# Shaping a minibinder for AdhR

The starting design is a 71-residue minibinder with an aspartate-rich loop between the first two of its three helices. The model finds no reliable way to seat it on its target, the bacterial helix-turn-helix transcriptional regulator AdhR. Every structure and binding effect described here is computed, and none is measured.

Target sequence: MLEKKVKTKKNDENVDEVVYNRTPRYTVKDISEMTGLSKHTIRYYDNENLLPYVSRSDSNIRMFSDYDIAWLKTVNCLRYSGLTILQIKDYIKLCLQGDDTIIERAKIIFQQEKVLEDKMTELNTQLDVIRKKKEYYEKLIKEKGIDRWNPFNEIKNEGGCLTASEHKK

Starting binder: QTYTEEQALAILAAADAADDDDDDDDDNPALDELAFQYEGQSPDPARKARRRRFILSELEDMFNPGGSRRQ

Each round mutates the binder and compares the result with the running best.

## Round 1: E33N, Y38L, R47I

Problem: What follows from E33N and Y38L in helix 2, with R47I in helix 3?

Solution: Predicted affinity is about the same, so the start remains the running best. Binder Asn33 rests against target Tyr44, but Leu38 and Ile47 find no lasting partners.

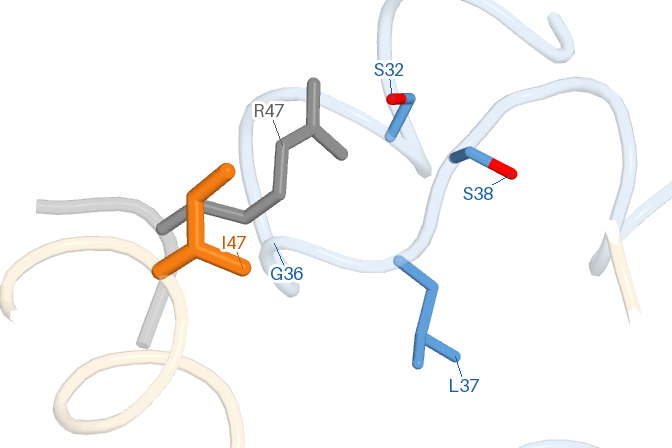
R47I near target Ser32, Gly36, Leu37 and Ser38, with the old side chain gray, the new one orange and target residues blue. Dashes in these pictures mark polar contacts in a single prediction; the description keeps to bonds found in a majority of the models.

## Round 2: D26Q, I55Y, E58N

Problem: How does the binder fare with D26Q in the loop and I55Y and E58N in helix 3?

Solution: Predicted binding hardly moves, and the mutations are dropped. Neither version docks convincingly, leaving no contacts to interpret.

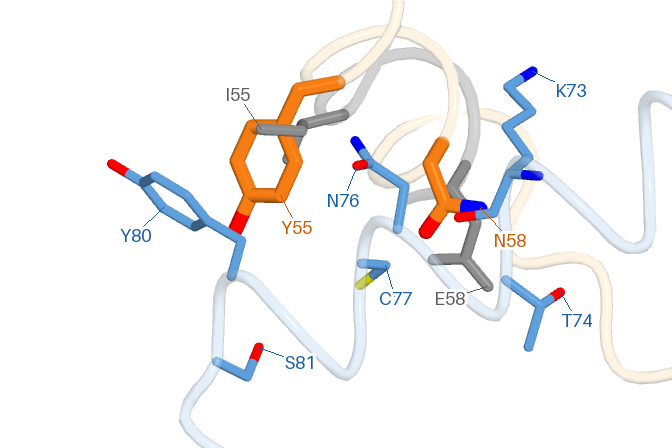
E58N and I55Y near target Lys73, Thr74, Cys77 and Tyr80.

## Round 3: D21G, E58H

Problem: What do D21G in the loop and E58H in helix 3 do together?

Solution: The pair is expected to help and becomes the running best. A pose emerges, with binder His58 against target Lys73, Thr74 and Cys77, while Gly21 only grazes Lys29, Lys39 and Arg43. The ring may anchor helix 3 and glycine may free the loop, but this round cannot separate their effects.

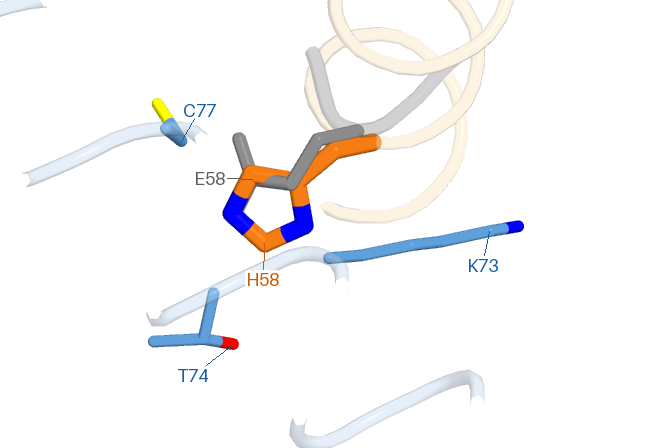
E58H beside target Lys73, Thr74 and Cys77.

## Round 4: F36Y

Problem: Does F36Y, adding a hydroxyl to a ring in helix 2, matter?

Solution: Predicted affinity rises, and Tyr36 is kept. Like phenylalanine, it nestles among target Tyr44, Tyr45, Arg79 and Ile85, with its backbone hydrogen-bonded to Arg79. Binder Arg47 newly meets target Ser38. A more polar ring may suit this partly polar pocket, though the contacts show no new bond from the hydroxyl.

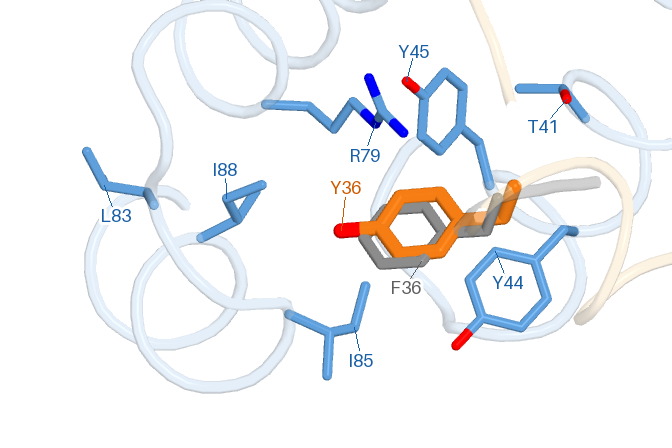
F36Y among target Tyr44, Tyr45, Arg79 and Ile85.

## Round 5: S57I, H58L

Problem: What happens when S57I and H58L place aliphatic side chains in helix 3?

Solution: The modelled interface deteriorates, and both are discarded. Binder Ser57 only brushes target Lys73, while His58 covers Lys73, Thr74 and Cys77; the mutant has no dependable pose. Losing the ring is a plausible cause, but Ile57 could share the blame.

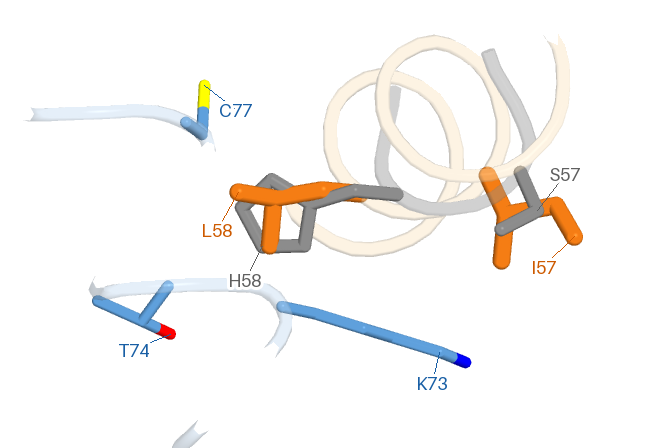
H58L and S57I near target Lys73, Thr74 and Cys77.

## Round 6: R70E

Problem: What does the charge reversal R70E do in the binder's tail?

Solution: Predicted binding is essentially unchanged, so Arg70 stays. Neither side chain holds on to the target, which probably explains the indifference.

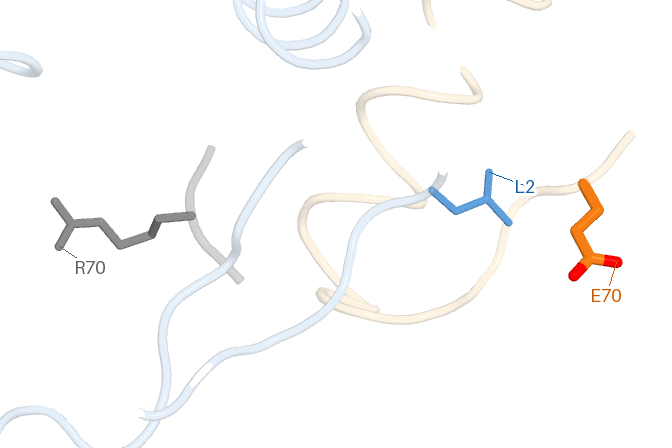
R70E near target Leu2, with the old binder laid onto the new pose.

## Round 7: D16E, D32N, E33K

Problem: How do D16E in helix 1 and D32N and E33K in helix 2 turn out?

Solution: This is a better predicted binder, and all three carry forward. Binder Glu16 keeps aspartate's salt bridge to target Lys39, adding hydrogen bonds there and packing against Ser38 and Lys39. Binder Asn32 still engages target His40 and Tyr44, and Lys33 still leans on Tyr44. Glutamate's reach or the reduced negative charge could contribute.

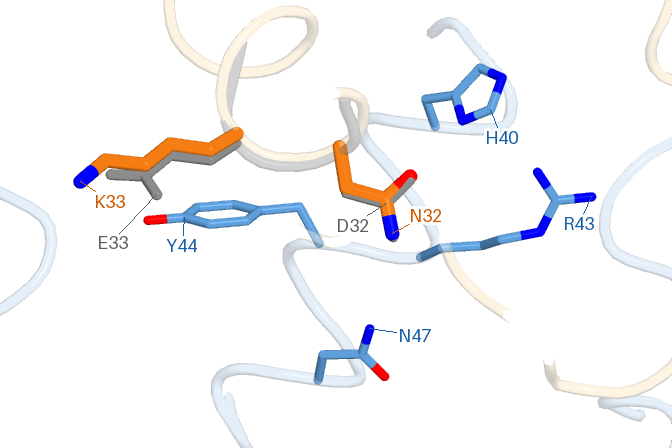
D32N and E33K near target His40, Arg43, Tyr44 and Asn47.

## Round 8: D27L

Problem: What comes of D27L, which makes a loop position hydrophobic?

Solution: Predicted affinity holds level, and Asp27 stays. Leucine gives up aspartate's hydrogen bond to target Asn47 and salt bridge to Arg62, while binder Arg50 gains contact with target Gly36. The lost bonds seem dispensable, or are offset.

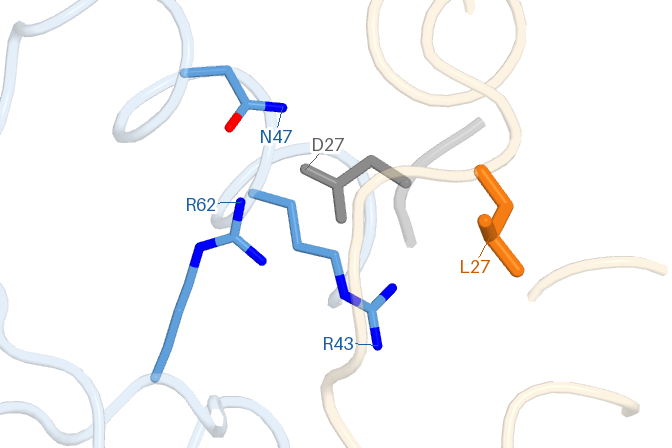
D27L near target Arg43, Asn47 and Arg62.

## Round 9: D19Y, D23E, Y36S

Problem: What is the effect of D19Y and D23E in the loop, with Y36S in helix 2?

Solution: Predicted affinity falls sharply, and the set is rejected. Binder Ser36 hydrogen-bonds to target Arg79 but loses the ring's packing against Tyr45, Arg79 and Ile85. Binder Tyr19 forfeits aspartate's bonds to target Lys39, His40 and Arg43, and Glu16 loosens its hold. Binder Glu23 gains salt bridges to target Arg43 and Arg62, apparently too little to compensate.

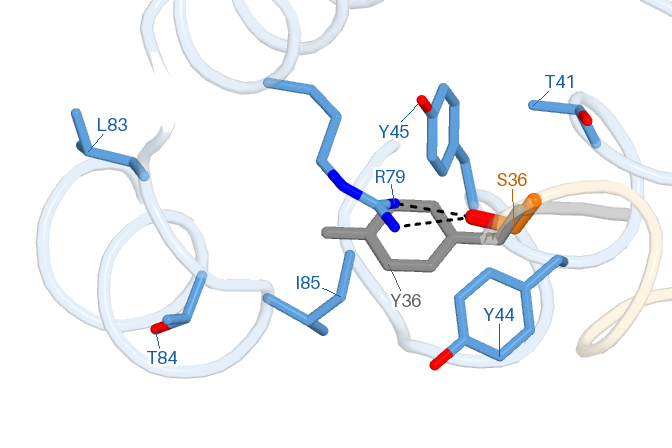
Y36S among target Thr41, Tyr44, Tyr45, Arg79 and Ile85.

## Round 10: R47I, H58F

Problem: How does helix 3 respond to R47I and H58F?

Solution: The pair is expected to hurt and is not kept. Binder Phe58 covers the same target residues as histidine. Ile47 touches target Gly36 but loses arginine's hydrogen bond to that backbone and its contact with Ser38. Binder Glu16 also loses a backbone bond to target Lys39. Lost polarity at either mutated position could be responsible.

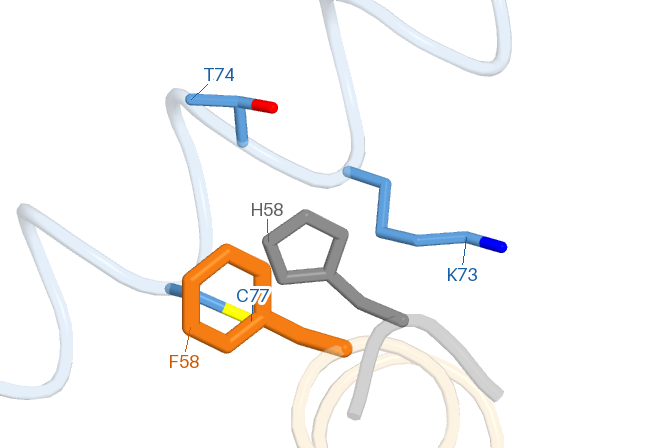
H58F beside target Lys73, Thr74 and Cys77.

## Round 11: E16D

Problem: What if E16D restores the shorter acid in helix 1?

Solution: The change is predicted to be neutral, and Glu16 remains. Aspartate packs less but keeps the salt bridge and a backbone hydrogen bond to target Lys39. Extra reach alone therefore seems unlikely to explain round 7.

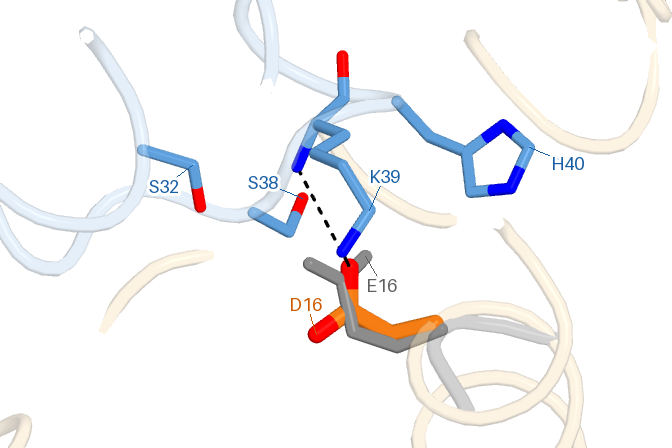
E16D near target Ser38, Lys39 and His40.

## Round 12: E39A

Problem: What does E39A do just beyond helix 2?

Solution: It is predicted to diminish binding, so Glu39 stays. The binder's glutamate lies against target Leu37 and Thr41 and hydrogen-bonds to the Ser38 backbone and the Ser38 and Thr41 hydroxyls. Alanine cannot accept those bonds, the likely reason for the loss. Binder Arg47 also trades target Ser38 for Ser32.

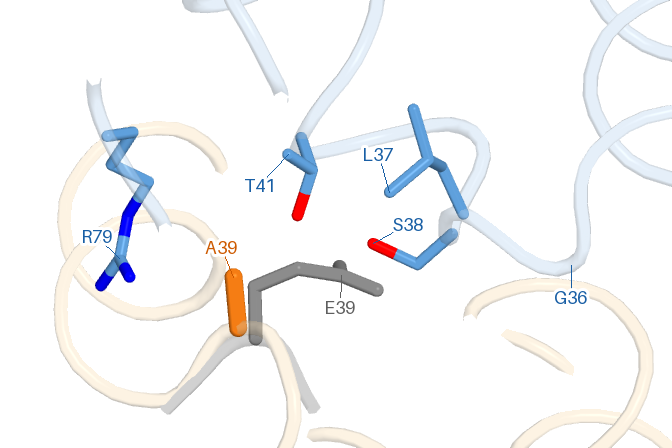
E39A near target Leu37, Ser38, Thr41 and Arg79.

## Round 13: D19E, I55E

Problem: Where do D19E in the loop and I55E in helix 3 lead?

Solution: The result is a poorer predicted binder and is set aside. Binder Glu19 keeps the salt bridge to target Arg43 but loses Lys39 and His40, and Glu16 loses contacts too, despite gains at binder Asp22 and Asn32. Binder Glu55 still meets target Tyr80, placing a charge where isoleucine offers a nonpolar surface. Either mismatch could matter.

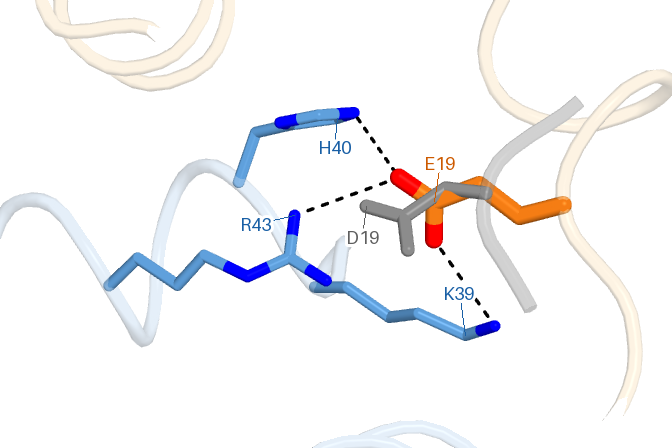
D19E near target Lys39, His40 and Arg43.

## Round 14: H58Y

Problem: How does H58Y, a different ring in helix 3, compare?

Solution: The modelled interface is about as good, and His58 stays. Tyrosine covers target Lys73, Thr74 and Cys77 as histidine does, and binder Ile55 gains contact with Cys77. Either polar ring seems to fit.

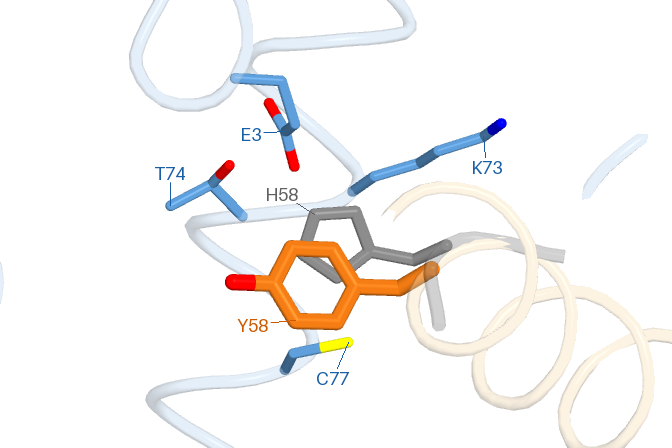
H58Y beside target Lys73, Thr74 and Cys77.

## Round 15: E16Q

Problem: What happens when E16Q removes a charge from helix 1?

Solution: Predicted affinity stays much the same, and Glu16 is retained. Glutamine loses the salt bridge to target Lys39 but preserves the packing and hydrogen bonds, adding a bond to Ser32. The charge appears optional.

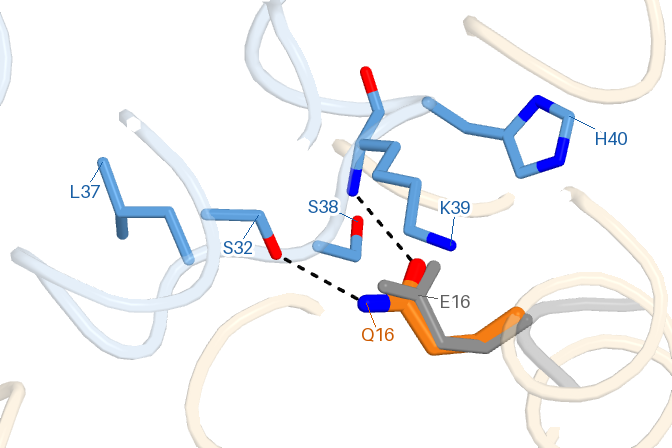
E16Q near target Ser32, Ser38 and Lys39.

## Round 16: D26N

Problem: What happens when D26N removes a charge from the loop?

Solution: It is predicted to boost binding and joins the running best. Binder Asp26 has no stable partner, whereas the Asn26 backbone hydrogen-bonds to target His40 and Arg43. Binder Asp23 gains a salt bridge to target Arg62, though Glu16 loses a backbone bond. Less repulsion among the aspartates may let the loop settle.

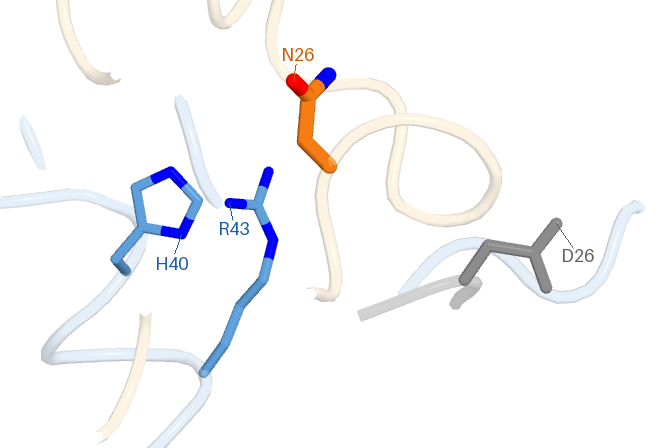
D26N near target His40 and Arg43, with the old binder laid onto the new pose.

## Round 17: H58E

Problem: What if H58E returns the original residue to helix 3?

Solution: Predicted affinity falls, so His58 stays. Glutamate still touches target Lys73 and Cys77, but swaps packing on Thr74 for a hydrogen bond, and binder Ile55 loses target Asn76. This patch seems to prefer a ring's broad face, supporting a role for histidine in round 3.

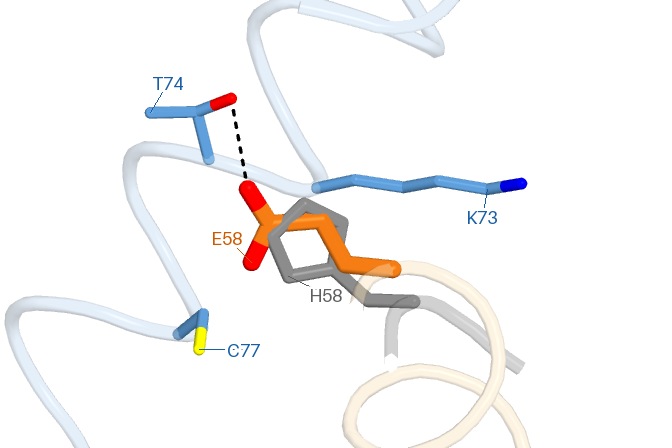
H58E beside target Lys73, Thr74 and Cys77.

## Round 18: D24E, L56E, Q71L

Problem: What do D24E in the loop, L56E in helix 3 and Q71L at the terminus produce?

Solution: The modelled interface improves, and all three are kept. Binder Glu24, like aspartate, only skims target Ser59 and Asn60, and positions 56 and 71 have no persistent contacts before or after. Binder Ile55 gains target Cys77, but the contacts leave the improvement largely unexplained.

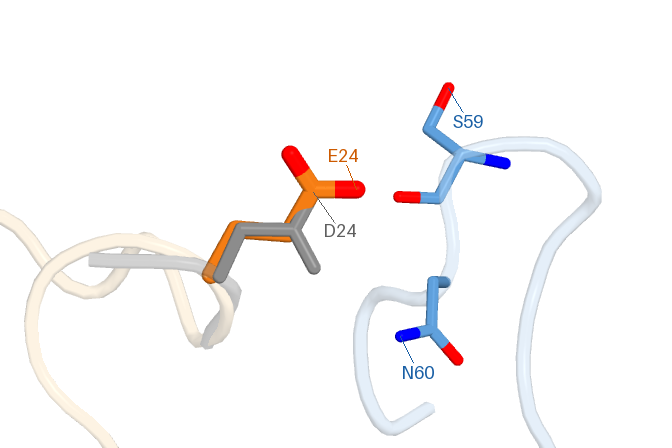
D24E near target Ser59 and Asn60.

## The resulting design

The round 18 design is the overall best, a far better predicted binder than the start, with a confidently modelled interface. It carries D16E, D21G, D24E, D26N, D32N, E33K, F36Y, L56E, E58H and Q71L.

Final binder: QTYTEEQALAILAAAEAADDGDDEDNDNPALNKLAYQYEGQSPDPARKARRRRFIESHLEDMFNPGGSRRL

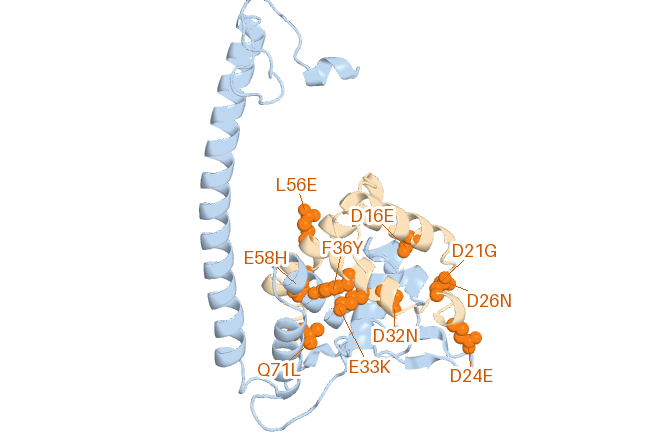
The final complex, with the target pale blue, the binder pale orange and side chains that differ from the start as orange spheres.

## What AdhR wants from a binder

Around helix 2, the predictions favor tyrosine at binder position 36, filling the pocket of target Tyr44, Tyr45, Arg79 and Ile85, and glutamate at 39, bonding to target Ser38 and Thr41.

In helix 3, they favor a polar ring, histidine or tyrosine, at 58 against target Lys73, Thr74 and Cys77. Binder Ile55 lies against target Tyr80, and Phe54, never varied, packs between target Leu37 and Lys73.

In the loop, they favor neutral asparagine at 26 and probably aspartate at 19, with the binder's acids facing target Lys39, Arg43 and Arg62. Binder position 16 accepts glutamate, aspartate or glutamine.

The predictions argue against alanine at 39 and glutamate at 58. Serine at 36, larger residues at 19, glutamate at 55, isoleucine at 47 or 57 and nonpolar residues at 58 also warrant caution, though each was tested only alongside other mutations.